Interviewer: The target is a DUF5082 domain-containing protein from Butyrivibrio: MSRIGDCRRKIEKIREDIRAMREKQTVIDGYIRQIETQKDTLDGIDLSRAGEWIGVNEQNAVKAKNVCVFRMDGAKGECTRLRSAIDKMIREAESQISELEAEIERIEEEERRAREREREREREQS

The starting design is a 75-residue minibinder: MIKLIDKDEGARVYEVEEDGLVFLALVFPSGSAYAALTEDSSSPSVFLNYSDLDDPEEAAREVAREAARKIKARR

Backbone model:
């Protein structure tokens, strides 16, 4: 039982880690949505239609907008890669739980075999 | 080549460079650490139990080293 209890405690620790990992993914998903919203807002600004907007100032504003969009795309890409790395960590954690569950099953089978050996000794006394 | 990039009550998040590869490493108060490549979605992740360490930065280095070792073994 203490061997099985140790395995169960480890499983619960790993489940807590998975919950924390999913919480971080939720935060990352929020950042991605914020970036998308800010990018859509910026894309909606018509710098060529300011009425009094002419010449070099328009070109500089368009160049500044394009740099901002490029950086926003870069930030979104980084968030997506971090989220994906955490997905892999969750899959690894789930694999560790499966290994611990298999170890519990192995221990239970050992205990069943030990009980059978004890019953055989008892029959031999008779 | 290790940088703490986030910290809260649930985890510390590191960026760790090992053998020219860049890993994300997560270190939990529970005594668990995980590492995965940020640039390759198909590469394996690694788990390490580090219950004796008071130094989360060393745990992040150790789990990233193990991840790098596994990547080299696959190649």
């Amino acid at each position: 039982m203490s061997r099985i209890g140790d395995c169960r405690r480890k499983i619960e620790k790993i489940r807590e880690d998975i919950r924390a990992m999913r919480e971080k993914q939720t935060v990352i998903d929020g950042y991605i949505r914020q970036i998308e919203t800010q990018k859509d807002t910026l894309d909606g600004i018509d710098l060529s239609r300011a009425g009094e907007w002419i010449g070099v100032n328009e070109q500089n504003a368009v160049k500044a907008k394009n740099v901002c969009v490029f950086r926003m795309d870069g930030a979104k890409g980084e968030c997506t890669r971090l989220r994906s790395a955490i997905d892999k960590m969750i899959r690894e954690a789930e694999s560790q739980i499966s290994e611990l569950e298999a170890e519990i099953e192995r221990i239970e089978e050992e205990e069943r075999r030990a009980r059978e050996r004890e019953r055989e000794r008892e029959r031999e006394q008779s | 080549m290790i940088k703490l990039i986030d910290k809260d009550e649930g985890a510390r998040v590191y960026e760790v460079e090992e053998d020219g590869l860049v890993f994300l490493a997560l270190v939990f108060p529970s005594g668990s650490a995980y590492a995965a490549l940020t640039e390759d979605s198909s590469s394996p992740s690694v788990f390490l139990n580090y219950s004796d360490l008071d130094d989360p930065e060393e745990a992040a280095r150790e789990v990233a080293r193990e991840a790098a070792r596994k990547i080299k073994a696959r190649r």

How does it sit?

Designer: It lays a sheet across the target's helices. Binder L24, L26 and A36 cover a hydrophobic patch around target M89, while F28 and Y34 meet target D17 and M21. At the edges, binder D6 and D8 form salt bridges with target K24, and the loop after the fourth strand holds target K88. All structures and outcomes here are computed predictions, unconfirmed by experiment.

Interviewer: What comes of changing the binder's Y to S at position 34 and T to Y at position 38?

Designer: The modelled interaction gets weaker. On the fourth strand, Y34 hydrogen-bonds to target D17 and lies against M21, M89 and A93, whereas serine keeps only M89. The new loop tyrosine reaches target E78 and L82, but apparently cannot make up for the lost ring.

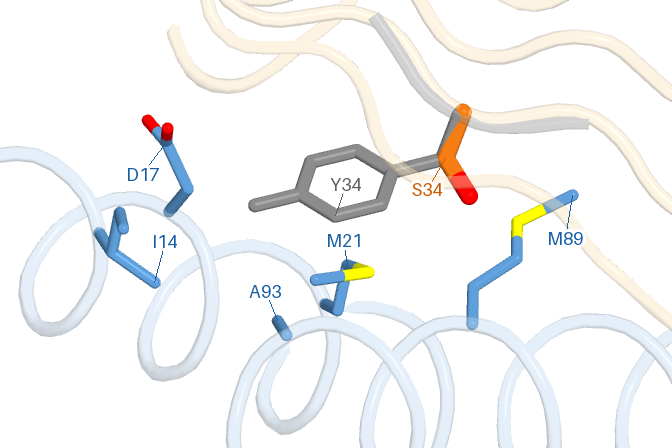
Y to S at position 34, with the old side chain gray, the new one orange, and target residues including D17, M21 and M89 blue. Throughout, dashed lines are the polar contacts of just the one model drawn; the text counts only contacts that most of the models share.

Interviewer: And F to K at position 28, with F to R at position 47?

Designer: The predicted effect is negative, and the binder sits differently. F28 had covered target D17, A20 and M21, and F47 target E92 and Q96. Now K28 pairs with target E78, while R47 lands near the like-charged target R81. Flexible cations seem poor replacements for these flat rings.

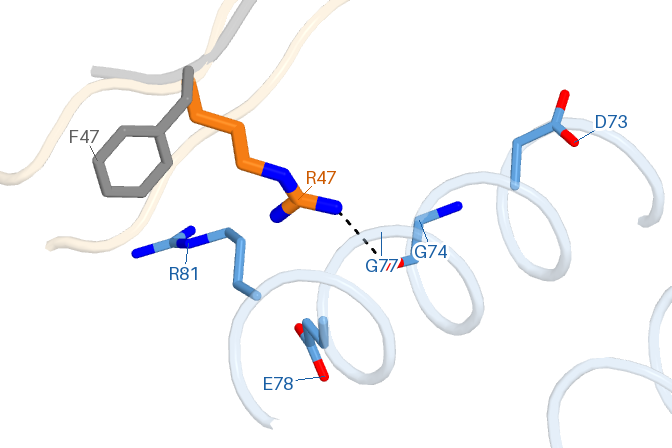
F to R at position 47 near target G74, E78 and R81, with the old binder laid onto the new pose.

Interviewer: What about S to Q at position 43?

Designer: The predicted effect is neutral, so the starting design remains the current lead. This loop serine's hydrogen bond to target K88 gives way to a glancing contact, suggesting that the bond is dispensable.

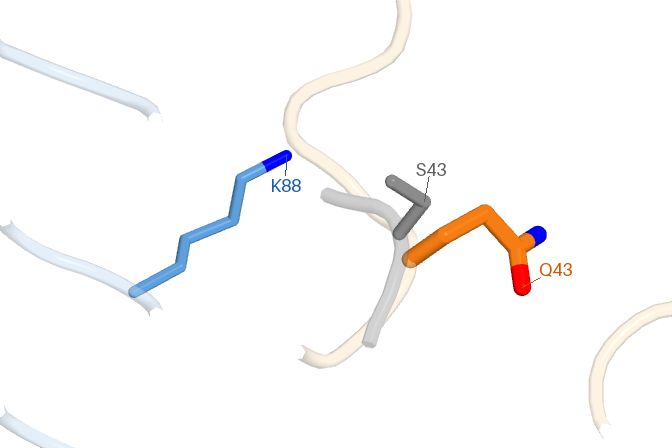
S to Q at position 43, beside target K88.

Interviewer: How does L to P at position 37 fare?

Designer: It is expected to be a stronger binder and becomes the current lead. The contacts don't explain why, since target K88 loses hydrogen bonds to both this residue's backbone and binder S43. Proline restricts the backbone and might favorably shape the end of the fourth strand.

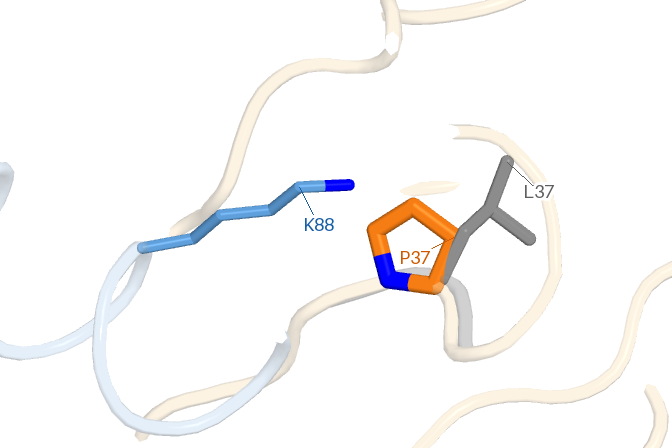
L to P at position 37, beside target K88.

Interviewer: Suppose we add F to V at position 28 and S to R at position 43?

Designer: The modelled interaction weakens. Valine only grazes target D17, giving up the ring's contacts with A20 and M21, and the arginine finds no lasting partner. Binder L24 also slips off target I86 and M89. Reduced hydrophobic coverage is a plausible cause.

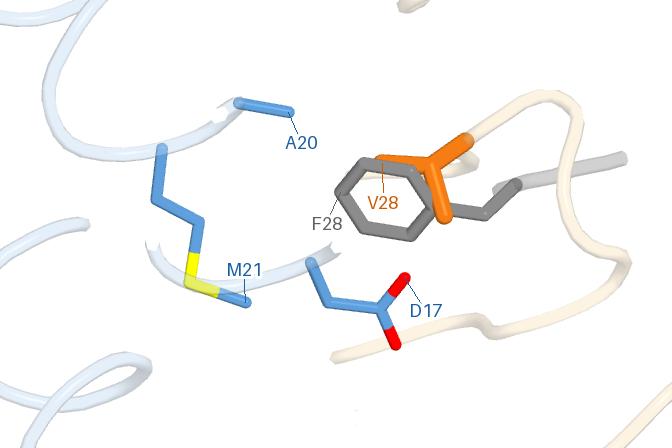
F to V at position 28, facing target D17, A20 and M21.

Interviewer: What happens with F to K at position 28 and Y to L at position 34?

Designer: This design is expected to be a far weaker binder, and it has no reliable placement on the target. Both rings covering target D17 and M21 are gone, along with the tyrosine hydroxyl, which probably dismantles the center of the interface.

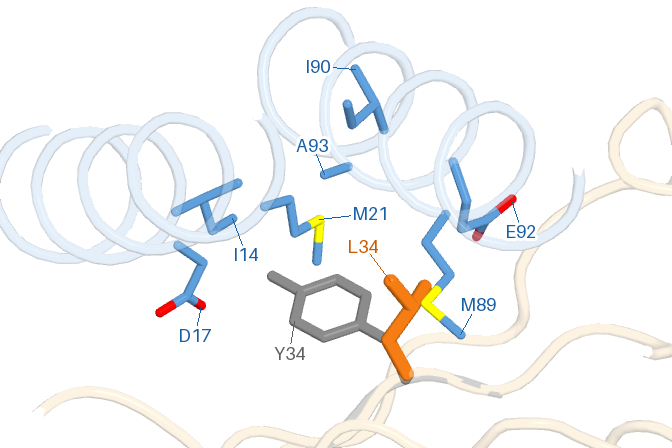
Y to L at position 34 near target D17, M21 and M89, with the variant laid onto the earlier pose.

Interviewer: And T to A at position 38, alongside S to V at position 45?

Designer: The predicted effect is negative. In the loop, valine touches target K88, M89 and E92 but lacks serine's hydrogen bond to the K88 backbone. Position 38 stays marginal. Although binder E39 gains a salt bridge with target R81, binder L24 and A36 lose some hydrophobic contacts, so the sheet may sit less snugly.

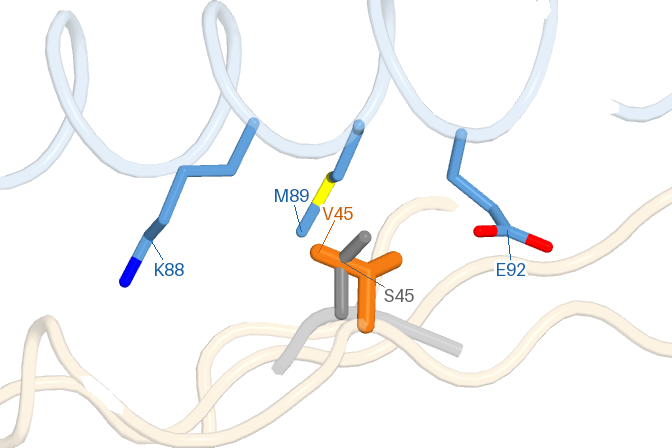
S to V at position 45, with target K88, M89 and E92.

Interviewer: What do L to F at position 26 and E to H at position 39 do?

Designer: The modelled interaction stays about the same, and neither is kept. On the third strand, F26 extends beyond target M89 to M21, K24 and I86, while H39 hydrogen-bonds to target R81. Binder V13 loses target K24, perhaps offsetting those gains.

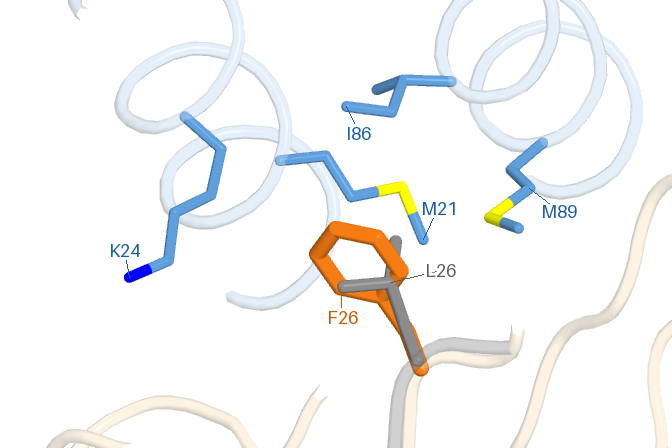
L to F at position 26, among target M21, K24, I86 and M89.

Interviewer: How about F to R at position 28 with S to Q at position 41?

Designer: The predicted effect is strongly negative, leaving the binder's placement uncertain. Loop residue S41 had only brushed target K88, so the likelier cause is putting a charge where the ring covered target A20 and M21.

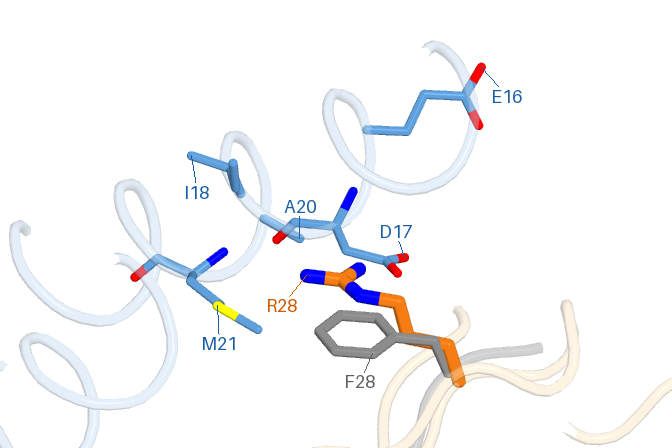
F to R at position 28 near target D17, A20 and M21, with the variant laid onto the earlier pose.

Interviewer: Take S to K at position 32 and Y to V at position 34. What follows?

Designer: The modelled interaction gets far weaker, and no dependable arrangement emerges. Both original strand residues hydrogen-bond to target D17. Lysine could in principle pair with that acid, but may be too long here, and valine cannot span the surface that tyrosine covers.

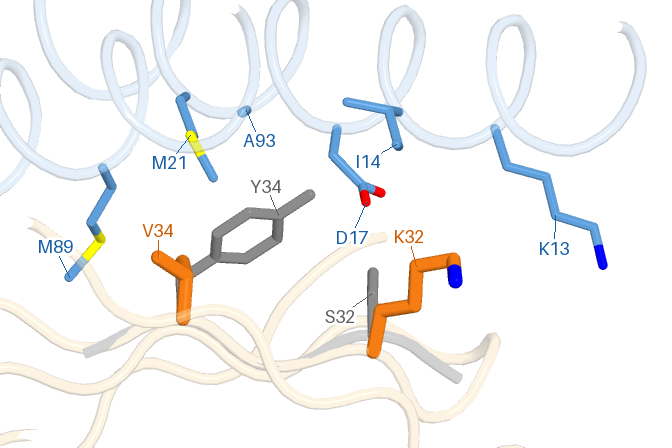
Y to V at position 34 and S to K at position 32, laid onto the earlier pose near target K13, D17 and M21.

Interviewer: And F to I at position 28, with V to D at position 46?

Designer: A much weaker binder is expected, again without a trustworthy placement. Isoleucine is hydrophobic but lacks the ring's flat face. V46 hardly meets target E92, yet aspartate suits strands poorly and could unsettle the fifth one. Either substitution might be responsible.

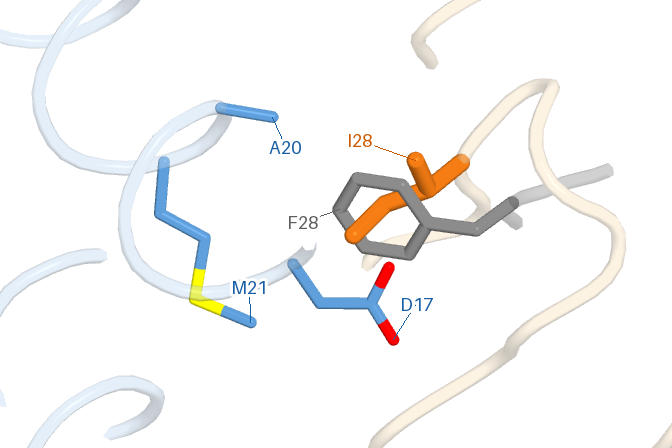
F to I at position 28, with target D17, A20 and M21.

Interviewer: What is the result of V to L at position 13 and S to A at position 41?

Designer: The modelled interaction gets weaker. V13, on the second strand, rests against target K24, whereas leucine merely skims target L82. Binder L26 gains target M21, and position 41 stays peripheral. The lost K24 contact may matter, as may valine's greater preference for strands.

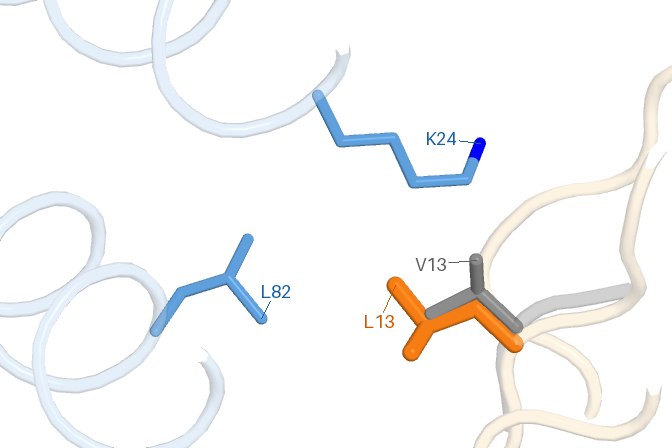
V to L at position 13, with target K24 and L82.

Interviewer: What about S to G at position 42 and S to A at position 45?

Designer: The predicted effect is positive, and both join P37 in the current lead. Alanine gives up the hydrogen bond to the backbone of target K88, but stays against that residue and adds M89, a natural partner for a methyl group. Glycine comes just within reach of target K88 and may let the loop relax. Their shares can't be separated.

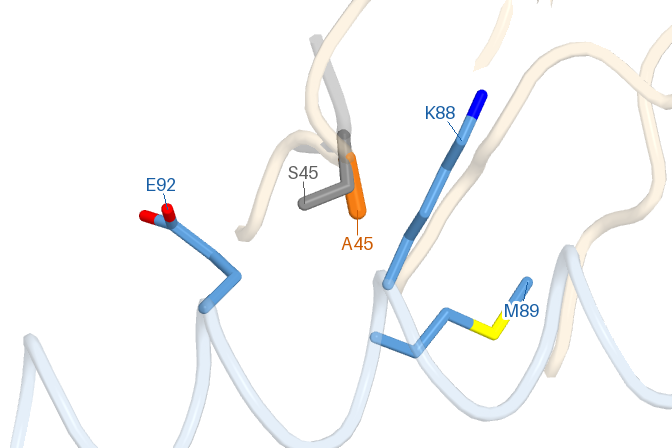
S to A at position 45, beside target K88, M89 and E92.

Interviewer: And A to S at position 45, together with S to E at position 51?

Designer: That design is expected to be a weaker binder. Serine retains target K88 and M89 and even adds E92, while loop position 51 has no stable target contact either way. This fits a preference for a small nonpolar group at 45, though the glutamate could contribute.

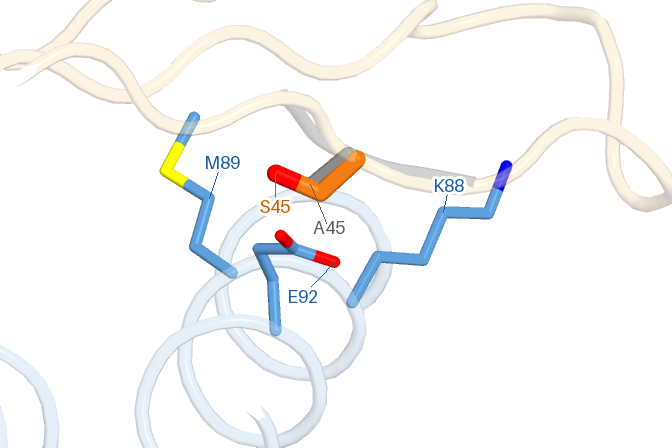
A to S at position 45, beside target K88, M89 and E92.

Interviewer: What does G to R at position 10 bring?

Designer: The modelled interaction is essentially unchanged, so glycine stays. Arginine reaches from a previously unengaged loop position to target A20 and forms a salt bridge with target E23. Such an exposed pair may barely repay the cost of shedding water and ordering a long side chain.

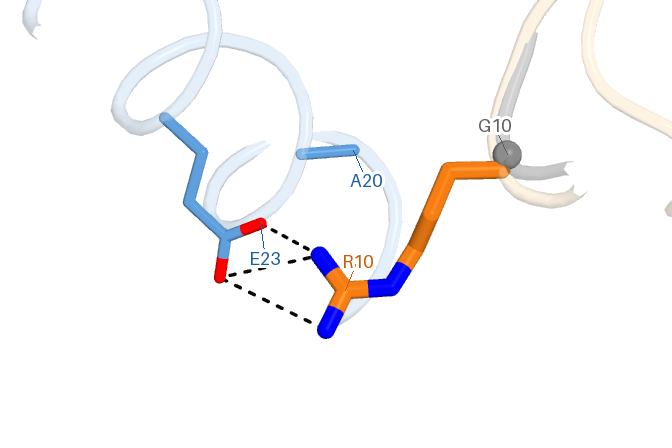
G to R at position 10, with target A20 and E23.

Interviewer: How do A to W at position 25 and P to W at position 37 turn out?

Designer: The modelled interaction becomes far weaker. W25, on the third strand, finds no steady partner, although W37 restores a backbone hydrogen bond to target K88. Binder Y34 loses target D17, and binder A36 loses target K88. The bulky rings may distort the sheet, and proline's benefit is also gone.

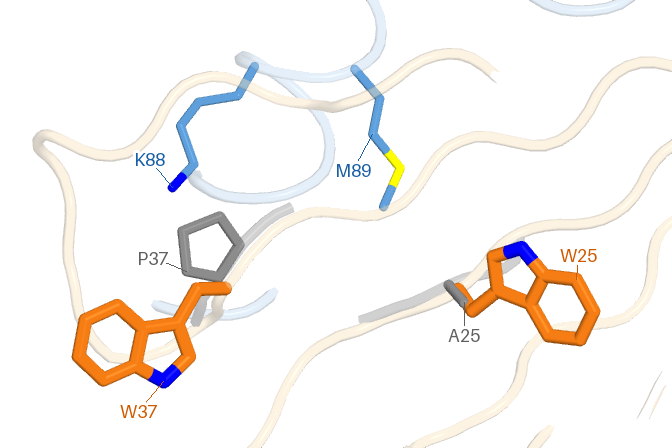
P to W at position 37 and A to W at position 25, with target K88 and M89.

Interviewer: And A to I at position 35, with G to E at position 42?

Designer: The predicted effect is about neutral, and the current lead stands. As before, position 35 only brushes target M89, and position 42 target K88. Binder S32 and Y34 lose their hydrogen bonds to target D17, hinting that tyrosine's ring matters more than its hydroxyl.

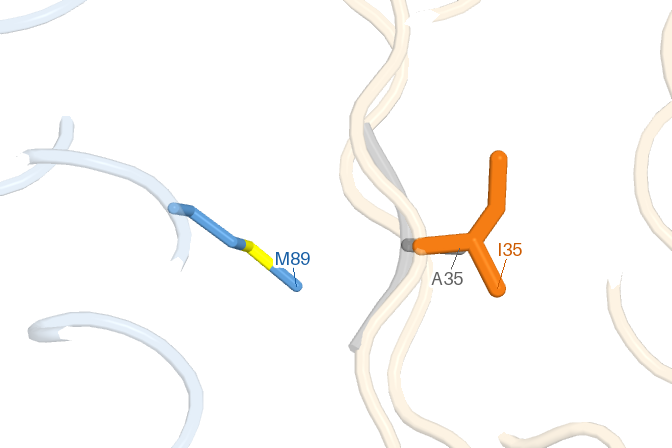
A to I at position 35, near target M89.

Interviewer: What about S to T at position 30 and N to D at position 49?

Designer: The modelled interaction gets stronger, and both substitutions are carried forward. Loop residue S30 had been only loosely in touch with target K13, but threonine nestles against it and makes a backbone hydrogen bond. On the fifth strand, D49 forms a salt bridge with that same lysine, where asparagine had no steady contact. Packing and charge pairing may both help.

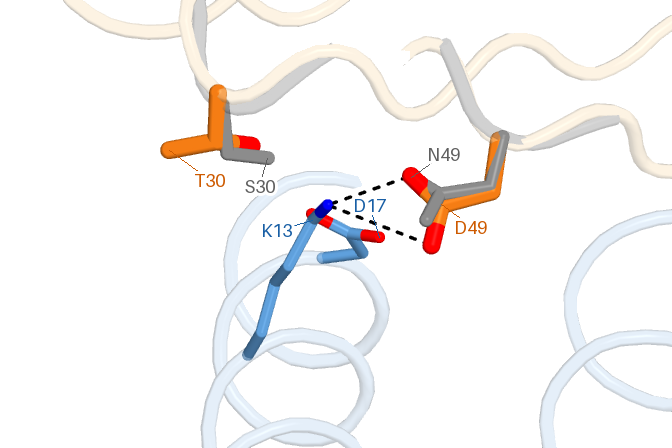
S to T at position 30 and N to D at position 49, with target K13 and D17.

Interviewer: And E to Q at position 15, with S to G at position 43?

Designer: Predicted binding is much the same, so neither is adopted. Q15, on the second strand, just grazes target E78. Position 43 now bonds to target K88 through its backbone, which glycine can also do. Binder D40 loses its own bond to that lysine without an evident net cost.

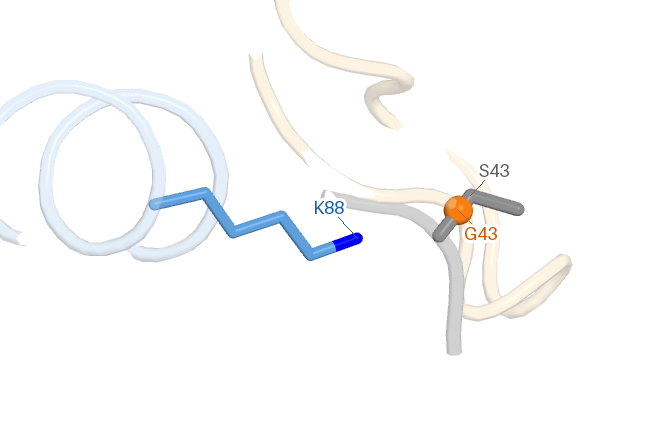
S to G at position 43, beside target K88.

Interviewer: Which design comes out best overall?

Designer: The one combining S to T at position 30, L to P at position 37, S to G at position 42, S to A at position 45 and N to D at position 49. It is expected to be a far stronger binder than the start, and its interface is predicted with confidence.

Its sequence is: MIKLIDKDEGARVYEVEEDGLVFLALVFPTGSAYAAPTEDSGSPAVFLDYSDLDDPEEAAREVAREAARKIKARR

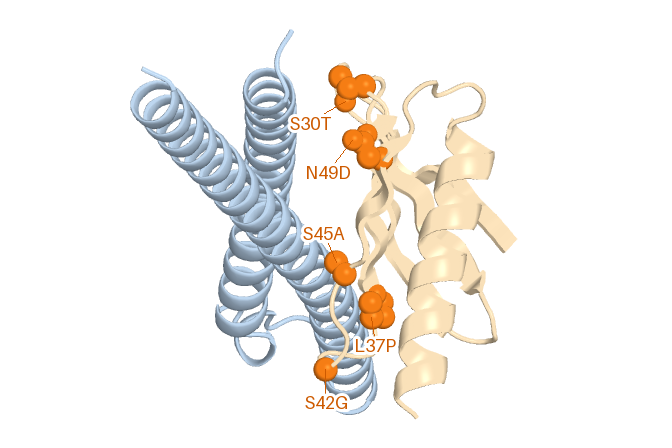
The whole final complex, with the target pale blue, the binder pale orange and the side chains that differ from the start as orange spheres.

Interviewer: So what does this target want from a binder?

Designer: The predictions favor a sheet with aromatic F28 and Y34 over target D17 and M21, and nonpolar L24, L26 and A36 around target M89. Binder V13, D6 and D8 hold target K24. Near target K88, they favor proline at 37, the only gain isolated by a single substitution, and a small alanine at 45 introduced with glycine at 42. At target K13, they favor threonine at 30 together with an acid at 49.

They argue against replacing the central rings with charged or smaller side chains, and against tryptophans at 25 and 37, although all those substitutions come in pairs. Extra contacts at the rim do not by themselves ensure stronger predicted binding.